# A minibinder for a Streptomyces CATRA-associated small protein

The target was the CATRA-Associated Small Protein domain-containing protein from Streptomyces.

Target sequence, possibly one domain of the protein: MNDDRWARAAEDALTVLELLPDMEATPQEWARVEQLLATAVETAADRRDAEALTAAIREVKDLTGAYHGPARLPEQPPQPPGPPVLDRIPKLVQKIGRLLPGSDA

Starting binder sequence: MTEFEKVRAELIERVENGLPPEQRKELAKRIFKLSSENDDPKAVRNLAKMLKKGKEKWKELQQ

Computed backbone of the complex, before any changes:
Amino acid sequence: MNDDRWARAAEDALTVLELLPDMEATPQEWARVEQLLATAVETAADRRDAEALTAAIREVKDLTGAYHGPARLPEQPPQPPGPPVLDRIPKLVQKIGRLLPGSDA
Amino acid sequence: MTEFEKVRAELIERVENGLPPEQRKELAKRIFKLSSENDDPKAVRNLAKMLKKGKEKWKELQQ
């Protein structure tokens, strides 16, 4: 049971992490994404806490999947992620990928 | 056709021809939505892998 829940959460996290470079969000949203990756996502991965990982990735999805219509003035337009997010992605993908069942067998 | 099947069909067509940035952004958003709606994370993960292959092919074609 725990392996299945973790595997499902980890697969979803890997999907989101690999898609982030092709997503757009405001600079403020990317700053929050960086915080989530550096704290909540990394901590959940370290603890193999499936529920925590799912919750953290859900928040990342909400930030980067939100509609960014023109009614949001005077904020900057949505943009691709900058280096703080981009640099964290490969490290987290590697960490989480090594925790998937069967990856070390 | 389901949304999953539509996205997969488009990716199959595009992997060998490359995914330009605008089309890649659109497909990434659709895969994001599927990750929240679909109960098979491994299947959705495979779509993300196909997107990455299309991105790599596009970069290759730009040289």

All structures and changes in binding described here were computed predictions, not laboratory measurements.

## Helix 2 beside the target's Lys61 and Met23

Step 1 introduced p.Ser36Asp, which matched the baseline in predicted binding. Ser36, on the binder's helix 2, had only grazed the target's Lys61. Aspartate formed a salt bridge with that lysine, and the binder's Phe32 also met the target's Thr64. Salt bridges near solvent often repay little more than the cost of shedding water, which may be why the starting design remained the baseline.

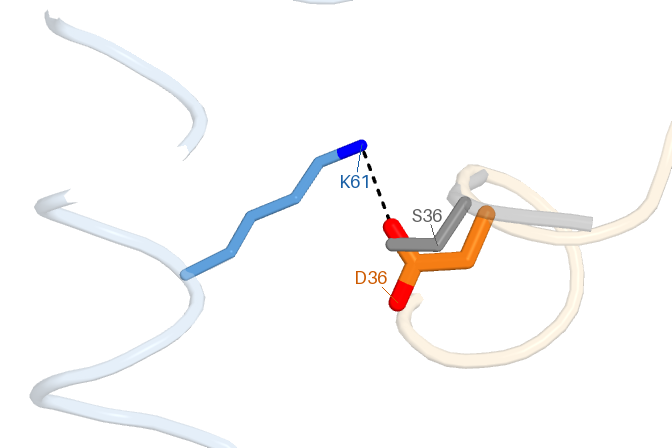
The p.Ser36Asp site beside the target's Lys61, with the old side chain in gray, the new one in orange and target residues in blue. Here and below, any dashes link polar atoms that lie close in one sampled model; the text goes by what most predictions agree on, which may be fewer bonds.

In step 2, p.Ala28Asp seemed to hurt predicted binding badly. Ala28, also on helix 2, had sat lightly against the target's Leu19, Asp22 and Met23. Aspartate pressed on Met23, but the binder's Arg24, Lys29 and Ala48 lost their packing on the target's Asp22, Met23 and Thr15, respectively. A carboxylate was probably a poor fit among hydrophobic side chains and next to another acid. The mutation was dropped.

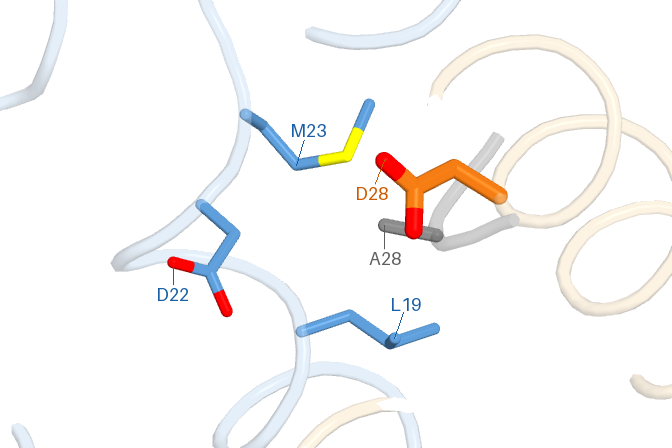
The p.Ala28Asp site with the target's Leu19, Asp22 and Met23.

## Helix 3 along the target's Arg8 to Leu19

Step 3, p.Arg45Glu, made the binder stick less tightly in the prediction. Arg45, on helix 3, had lain against the target's Leu14 and Thr15 and formed a salt bridge with its Glu18. Glutamate kept the Leu14 contact and made a backbone hydrogen bond with Thr15, but lost the bridge and sat close to the target's Glu11. Repulsion from this acidic surface was a likely cause, and arginine stayed.

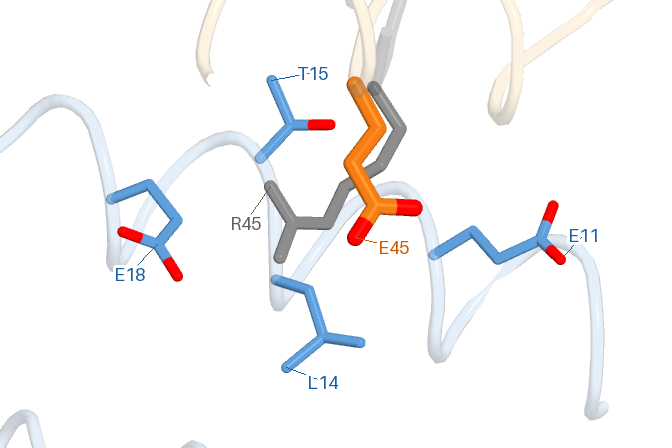
The p.Arg45Glu site with the target's Glu11, Leu14, Thr15 and Glu18.

After p.Pro41Tyr + p.Ala48Ile in step 4, predicted binding was far worse than the baseline's. On helix 3, Tyr41 extended the proline's contact with the target's Arg8 to Glu11 and Asp12, while Ile48 touched the target's Thr15 and Leu19 as alanine had. However, the binder's Ser35 lost a hydrogen bond to the target's Lys61, and its Asp39 lost a backbone hydrogen bond with the target's Arg8. Added bulk at either site may have disturbed the fit. Neither mutation was kept.

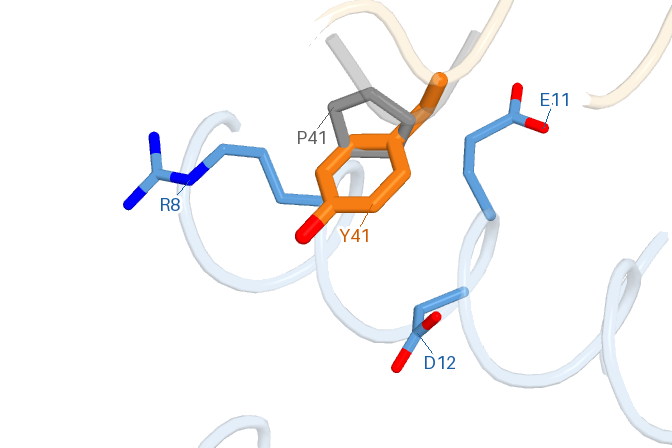
The p.Pro41Tyr site with the target's Arg8, Glu11 and Asp12.

## Helices 2 and 3 and the loop between them

Step 5 combined p.Phe32Ile + p.Ser35Glu + p.Lys42Asn + p.Arg45Ala, which on this prediction would make binding much weaker. The variant could not be placed reliably on the target and was discarded. On helix 2, Phe32 had covered the target's Val16, Leu19, Met23 and Lys61, and Ser35 had hydrogen-bonded to Lys61. On helix 3, Lys42 had brushed the target's Glu11, and Arg45 had paired with its Glu18. With both helices altered, no single mutation could be blamed.

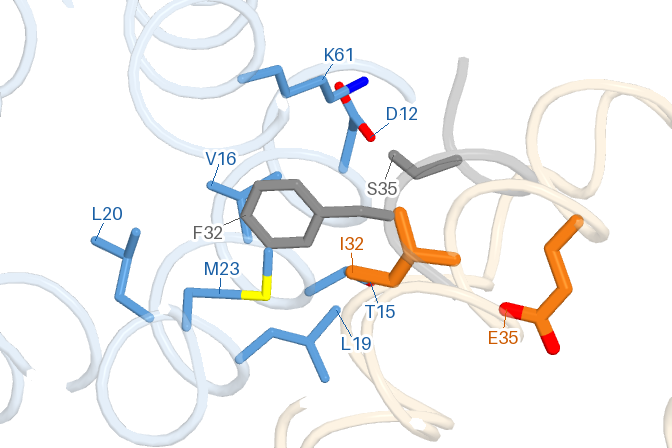
The p.Phe32Ile and p.Ser35Glu sites, overlaid on the earlier pose, with target residues including Asp12, Val16, Leu19, Met23 and Lys61.

In step 6, p.Lys52Glu ranked level with the baseline in predicted binding. Neither side chain at this helix 3 position held a consistent contact with the target, which probably explained the tolerance of a charge reversal. The binder's Phe32 gained contact with the target's Gly65, while its Lys25 stopped resting on the target's Glu24. Lysine was retained.

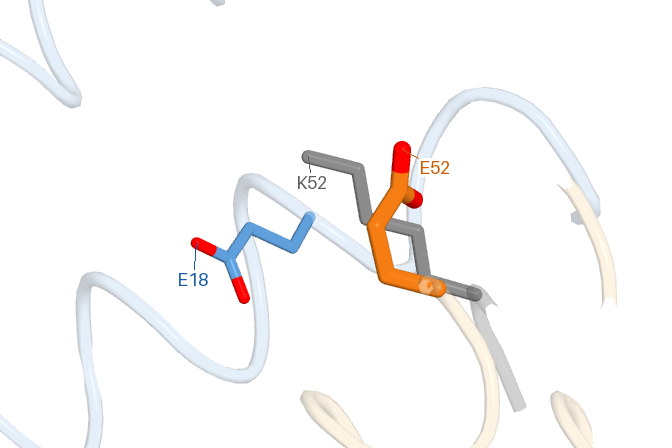
The p.Lys52Glu site with the target's Glu18.

Step 7, p.Ser35Glu + p.Asp39Asn + p.Ala48Asp + p.Leu51Phe, appeared to do severe harm to predicted binding. No dependable complex emerged, and the set was dropped. In the baseline, Ser35 and the loop residue Asp39 had hydrogen-bonded to the target's Lys61 and Arg8, respectively. Ala48 had rested on the target's Thr15 and Leu19, and Leu51 on helix 3 had just reached Leu19 and Asp22. Burying an acid at position 48 was one plausible problem, though nothing isolated it.

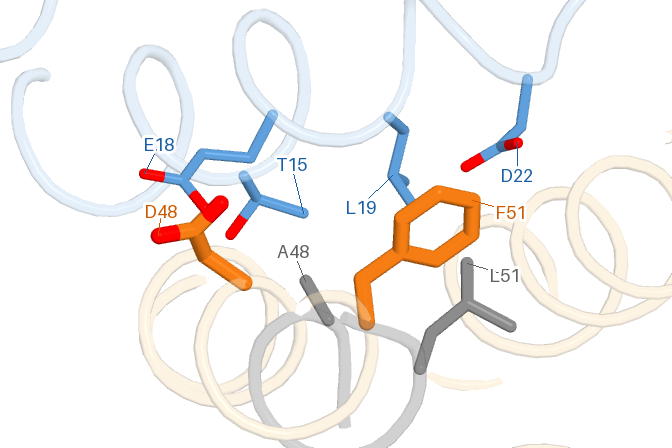
The p.Ala48Asp and p.Leu51Phe sites, overlaid on the earlier pose, with the target's Thr15, Glu18, Leu19 and Asp22.

With p.Ser35Ile + p.Ser36Ile + p.Asp39Tyr + p.Pro41Gly in step 8, the binder was expected to hold the target far less tightly. Its position was again uncertain. The mutations replaced the serines facing the target's Lys61 and both residues that met the target's Arg8. Isoleucine lacks serine's hydroxyl and glycine lacks proline's rigidity, so this end of the interface may have lost both bonding and shape. The baseline stood.

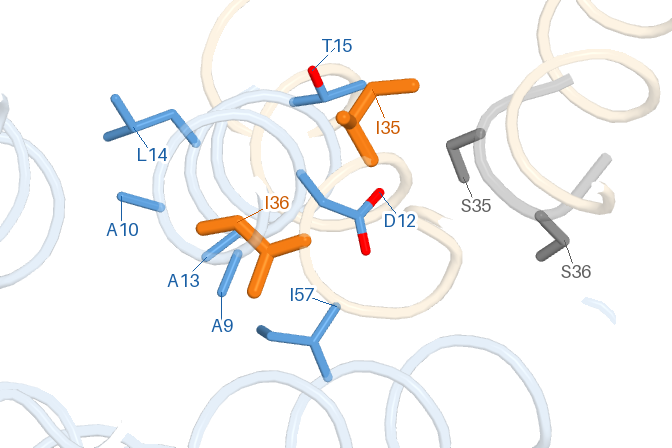
The p.Ser35Ile and p.Ser36Ile sites, overlaid on the earlier pose, with target residues including Asp12, Ala13, Thr15 and Ile57.

Following p.Arg8Glu + p.Lys25Val + p.Arg45Gln + p.Leu51Phe in step 9, modelled binding was better than the baseline's. Phe51 lay against the target's Leu19 and Asp22, which leucine had only skimmed, and the binder's Lys55 also settled on Asp22. Gln45 gave up the bridge to the target's Glu18, keeping Leu14 and making a backbone hydrogen bond with Thr15. These contacts resembled those of Glu45, suggesting that the negative charge had been the trouble in step 3.

On helix 2, Val25 still touched the target's Glu24 but could not pair with its charge, and the binder's Arg24 lost its bridge to the target's Asp22. Position 8, on the binder's helix 1, stayed clear of the interface. Better packing may have outweighed the lost ion pairs, though this step could not apportion credit. The variant became the baseline.

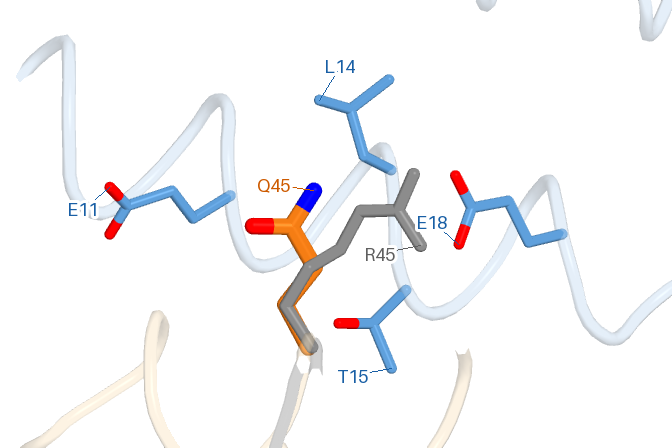
The p.Arg45Gln site with the target's Glu11, Leu14, Thr15 and Glu18.

Step 10 made p.Lys29Leu + p.Ile31Asn + p.Ser35Glu + p.Ala48His, predicted to weaken binding greatly. The variant had no trustworthy placement and was not kept. On helix 2, Lys29 had rested on the target's Met23, and Ser35 had bonded to its Lys61. Ile31 and Ala48 had both touched the target's Leu19, so polar replacements there may have spoiled a hydrophobic patch. Glu35 was also common to steps 5 and 7, but was never tested alone.

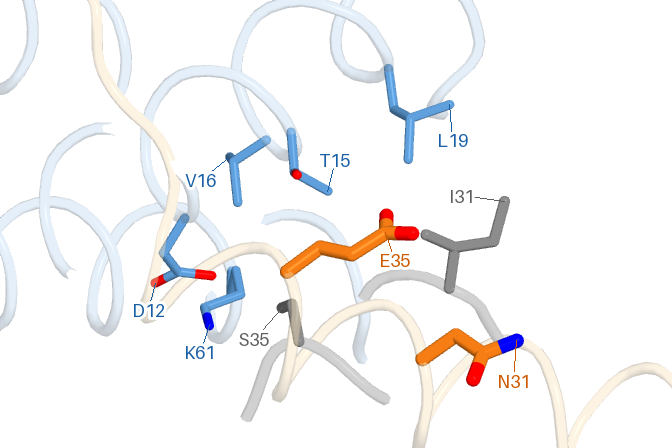
The p.Ser35Glu and p.Ile31Asn sites, overlaid on the earlier pose, with the target's Asp12, Thr15, Val16, Leu19 and Lys61.

In step 11, p.Ser35Asp + p.Lys42Gly fell far below the baseline in predicted binding. Asp35 exchanged serine's hydrogen bond to the target's Lys61 for a salt bridge, but came close to the target's Asp12. Gly42 lost the packing and backbone hydrogen bond that lysine had by then made with the target's Glu11. The binder's Ser36 also released Lys61, and its Asp39 and Pro41 released the target's Arg8. Charge repulsion, a more flexible helix 3, or both could have been responsible. The pair was dropped.

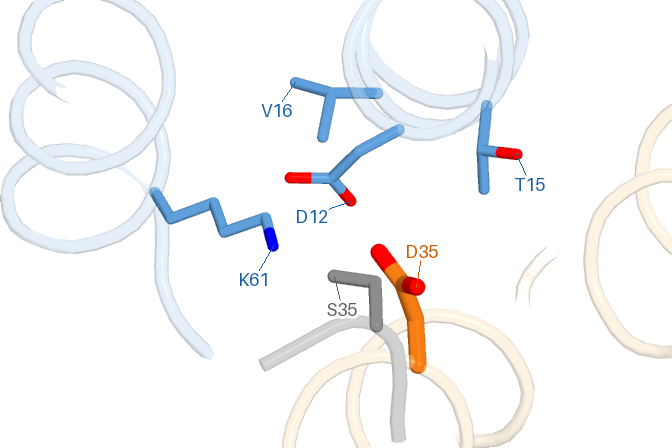
The p.Ser35Asp site with the target's Asp12, Thr15, Val16 and Lys61.

## Positions 51 and 45 on helix 3

Step 12, the reversion p.Phe51Leu, seemed to hurt binding in the model. Leucine kept the target's Leu19 but no longer packed against Asp22, and the binder's Gln45 and Ala48 lost contacts with the target's Thr15. The binder's Arg24 regained its bridge to Asp22 and its Ala28 met the target's Met23, without making up the difference. This isolated a benefit of Phe51, probably from its broader surface, and phenylalanine stayed.

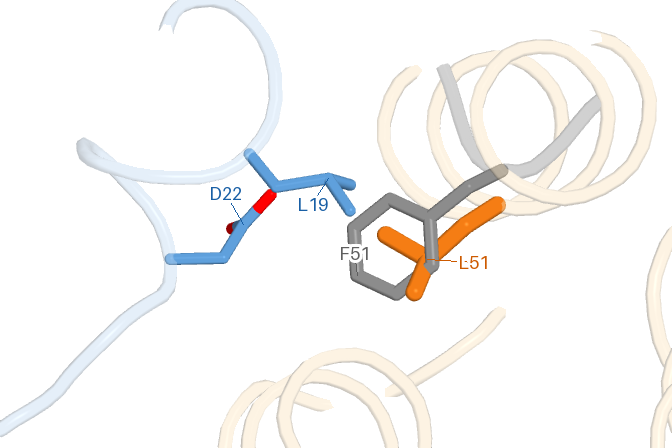
The p.Phe51Leu site with the target's Leu19 and Asp22.

Step 13, p.Gln45Tyr, made the binder stick more tightly in the prediction. Tyrosine preserved glutamine's contacts with the target's Leu14 and Thr15 and also lay against Glu11. The binder's Ser35 gained a backbone hydrogen bond with the target's Lys61, while its Ser36, Ala48 and Lys55 lost contacts with Lys61, Leu19 and Asp22, respectively. A large, uncharged ring presumably covered more of this surface without repelling its acids. Tyr45 joined the baseline.

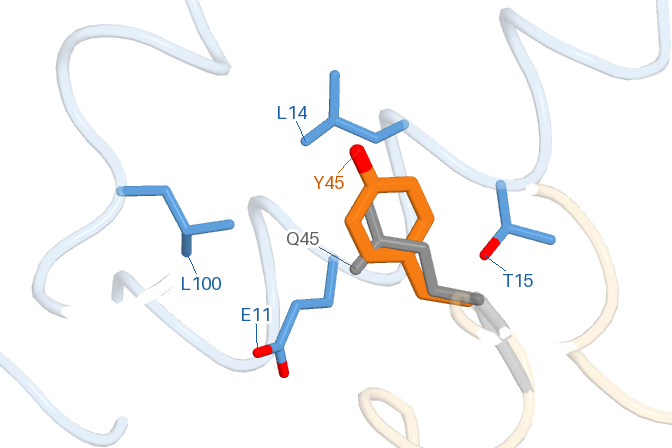
The p.Gln45Tyr site with the target's Glu11, Leu14, Thr15 and Leu100.

## Helix 2 across the target's Leu19, Met23 and Glu24

After p.Lys29Arg in step 14, computed binding was on par with the baseline's. Arginine rested on the target's Met23 as lysine had and added a salt bridge to its Glu24. As in step 1, an extra ion pair brought no clear gain, perhaps because it remained exposed to water. Lys29 was kept.

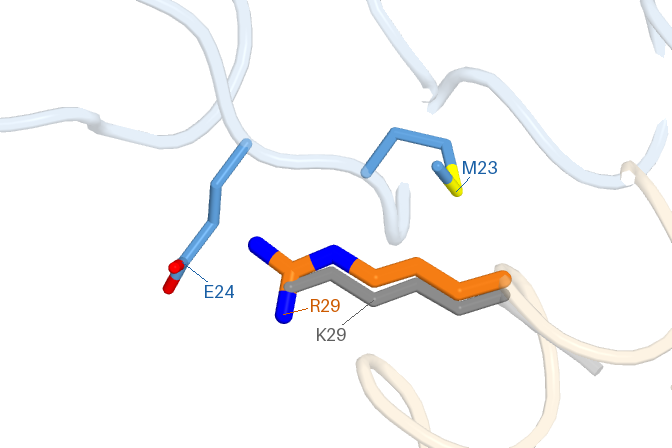
The p.Lys29Arg site with the target's Met23 and Glu24.

Step 15 paired p.Val25Lys + p.Phe32Leu, which on this prediction would make binding stronger. The restored Lys25 recovered its salt bridge to the target's Glu24. Leu32 held the target's Leu19, Met23 and Lys61 but gave up phenylalanine's contacts with Val16 and Gly65, and the binder's Lys29 left Met23. On helix 3, Lys55 gained a salt bridge and a hydrogen bond to the target's Glu18, while Lys52 switched from charge pairing with Glu18 to packing on it. The smaller leucine may have let the helices settle better, but its effect could not be separated from that of Lys25. Both were carried forward.

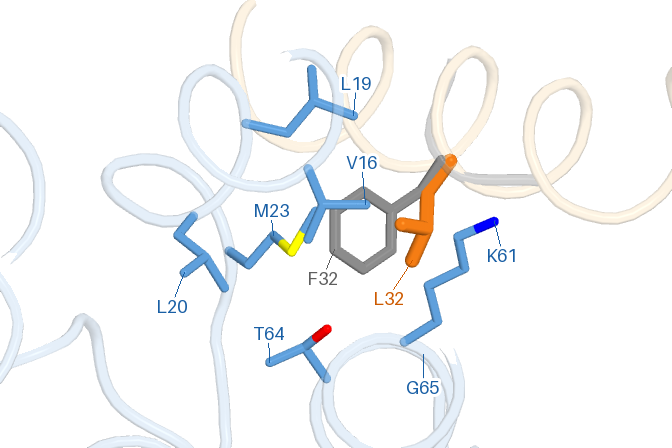
The p.Phe32Leu site with target residues including Val16, Leu19, Met23, Lys61 and Gly65.

## Helix 3 facing the target's Thr15 and Leu19

In step 16, p.Val44His + p.Phe51Glu greatly underperformed the baseline in predicted binding. Val44 had lightly touched the target's Thr15, and Phe51 had covered Leu19 and Asp22. Neither replacement found a lasting contact, and the binder shifted on the target. Its Leu32, Asp39 and Lys52 lost their contacts with the target's Leu19, Arg8 and Glu18, respectively. Swapping the ring for an acid near Asp22 was a likely cause, consistent with step 12, although His44 may have contributed. The pair was rejected.

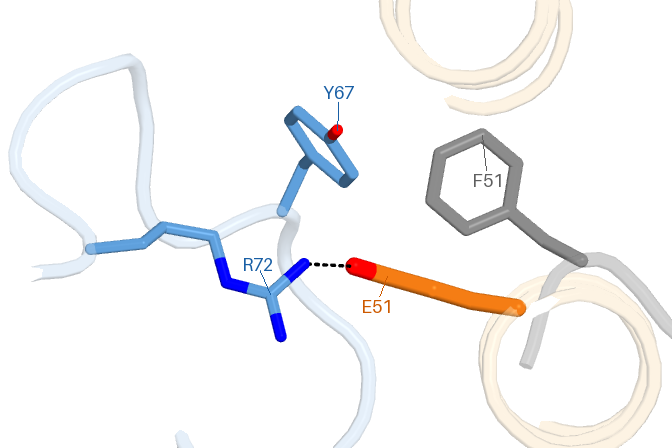
The p.Phe51Glu site, with the previous binder overlaid on the new pose and the target's Tyr67 and Arg72 drawn.

## The resulting interface

The best design was the baseline set in step 15, which differed from the start by p.Arg8Glu + p.Phe32Leu + p.Arg45Tyr + p.Leu51Phe. Its predicted binding was far better than the starting design's, and its interface was modelled with confidence.

Final binder sequence: MTEFEKVEAELIERVENGLPPEQRKELAKRILKLSSENDDPKAVYNLAKMFKKGKEKWKELQQ

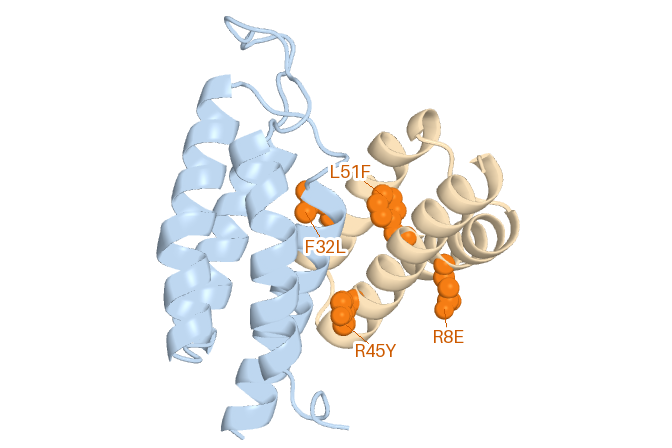
The whole final complex, with the target in pale blue, the binder in pale orange and side chains that differ from the start as orange spheres.

## What the target asked of a binder

The predictions favored hydrophobic cover for the target's Leu19, supplied by the binder's Ala28, Ile31, Leu32 and Phe51, with Leu32 also reaching Met23 and Lys61. The clearest evidence supported aromatic side chains on helix 3: Phe51 over the target's Leu19 and Asp22, and Tyr45 over its Glu11 and Leu14.

Around that core, the favored design kept a small Ala48 against the target's Thr15 and a small, neutral Ser35 bonded to its Lys61. The binder's Asp39 and Pro41 met the target's Arg8, and its Lys42 met Glu11. Every variant altering position 35 or 48 fared far worse in prediction, though always alongside other mutations. The binder's Lys25 paired with the target's Glu24, and its Lys55 with Glu18 and Asp22, but additional salt bridges from positions 29 and 36 brought no predicted gain.

Above all, the predictions argued against acids facing the target's acidic and hydrophobic surface. That was shown directly at binder positions 28 and 45, and suggested by combined mutations at 35, 48 and 51.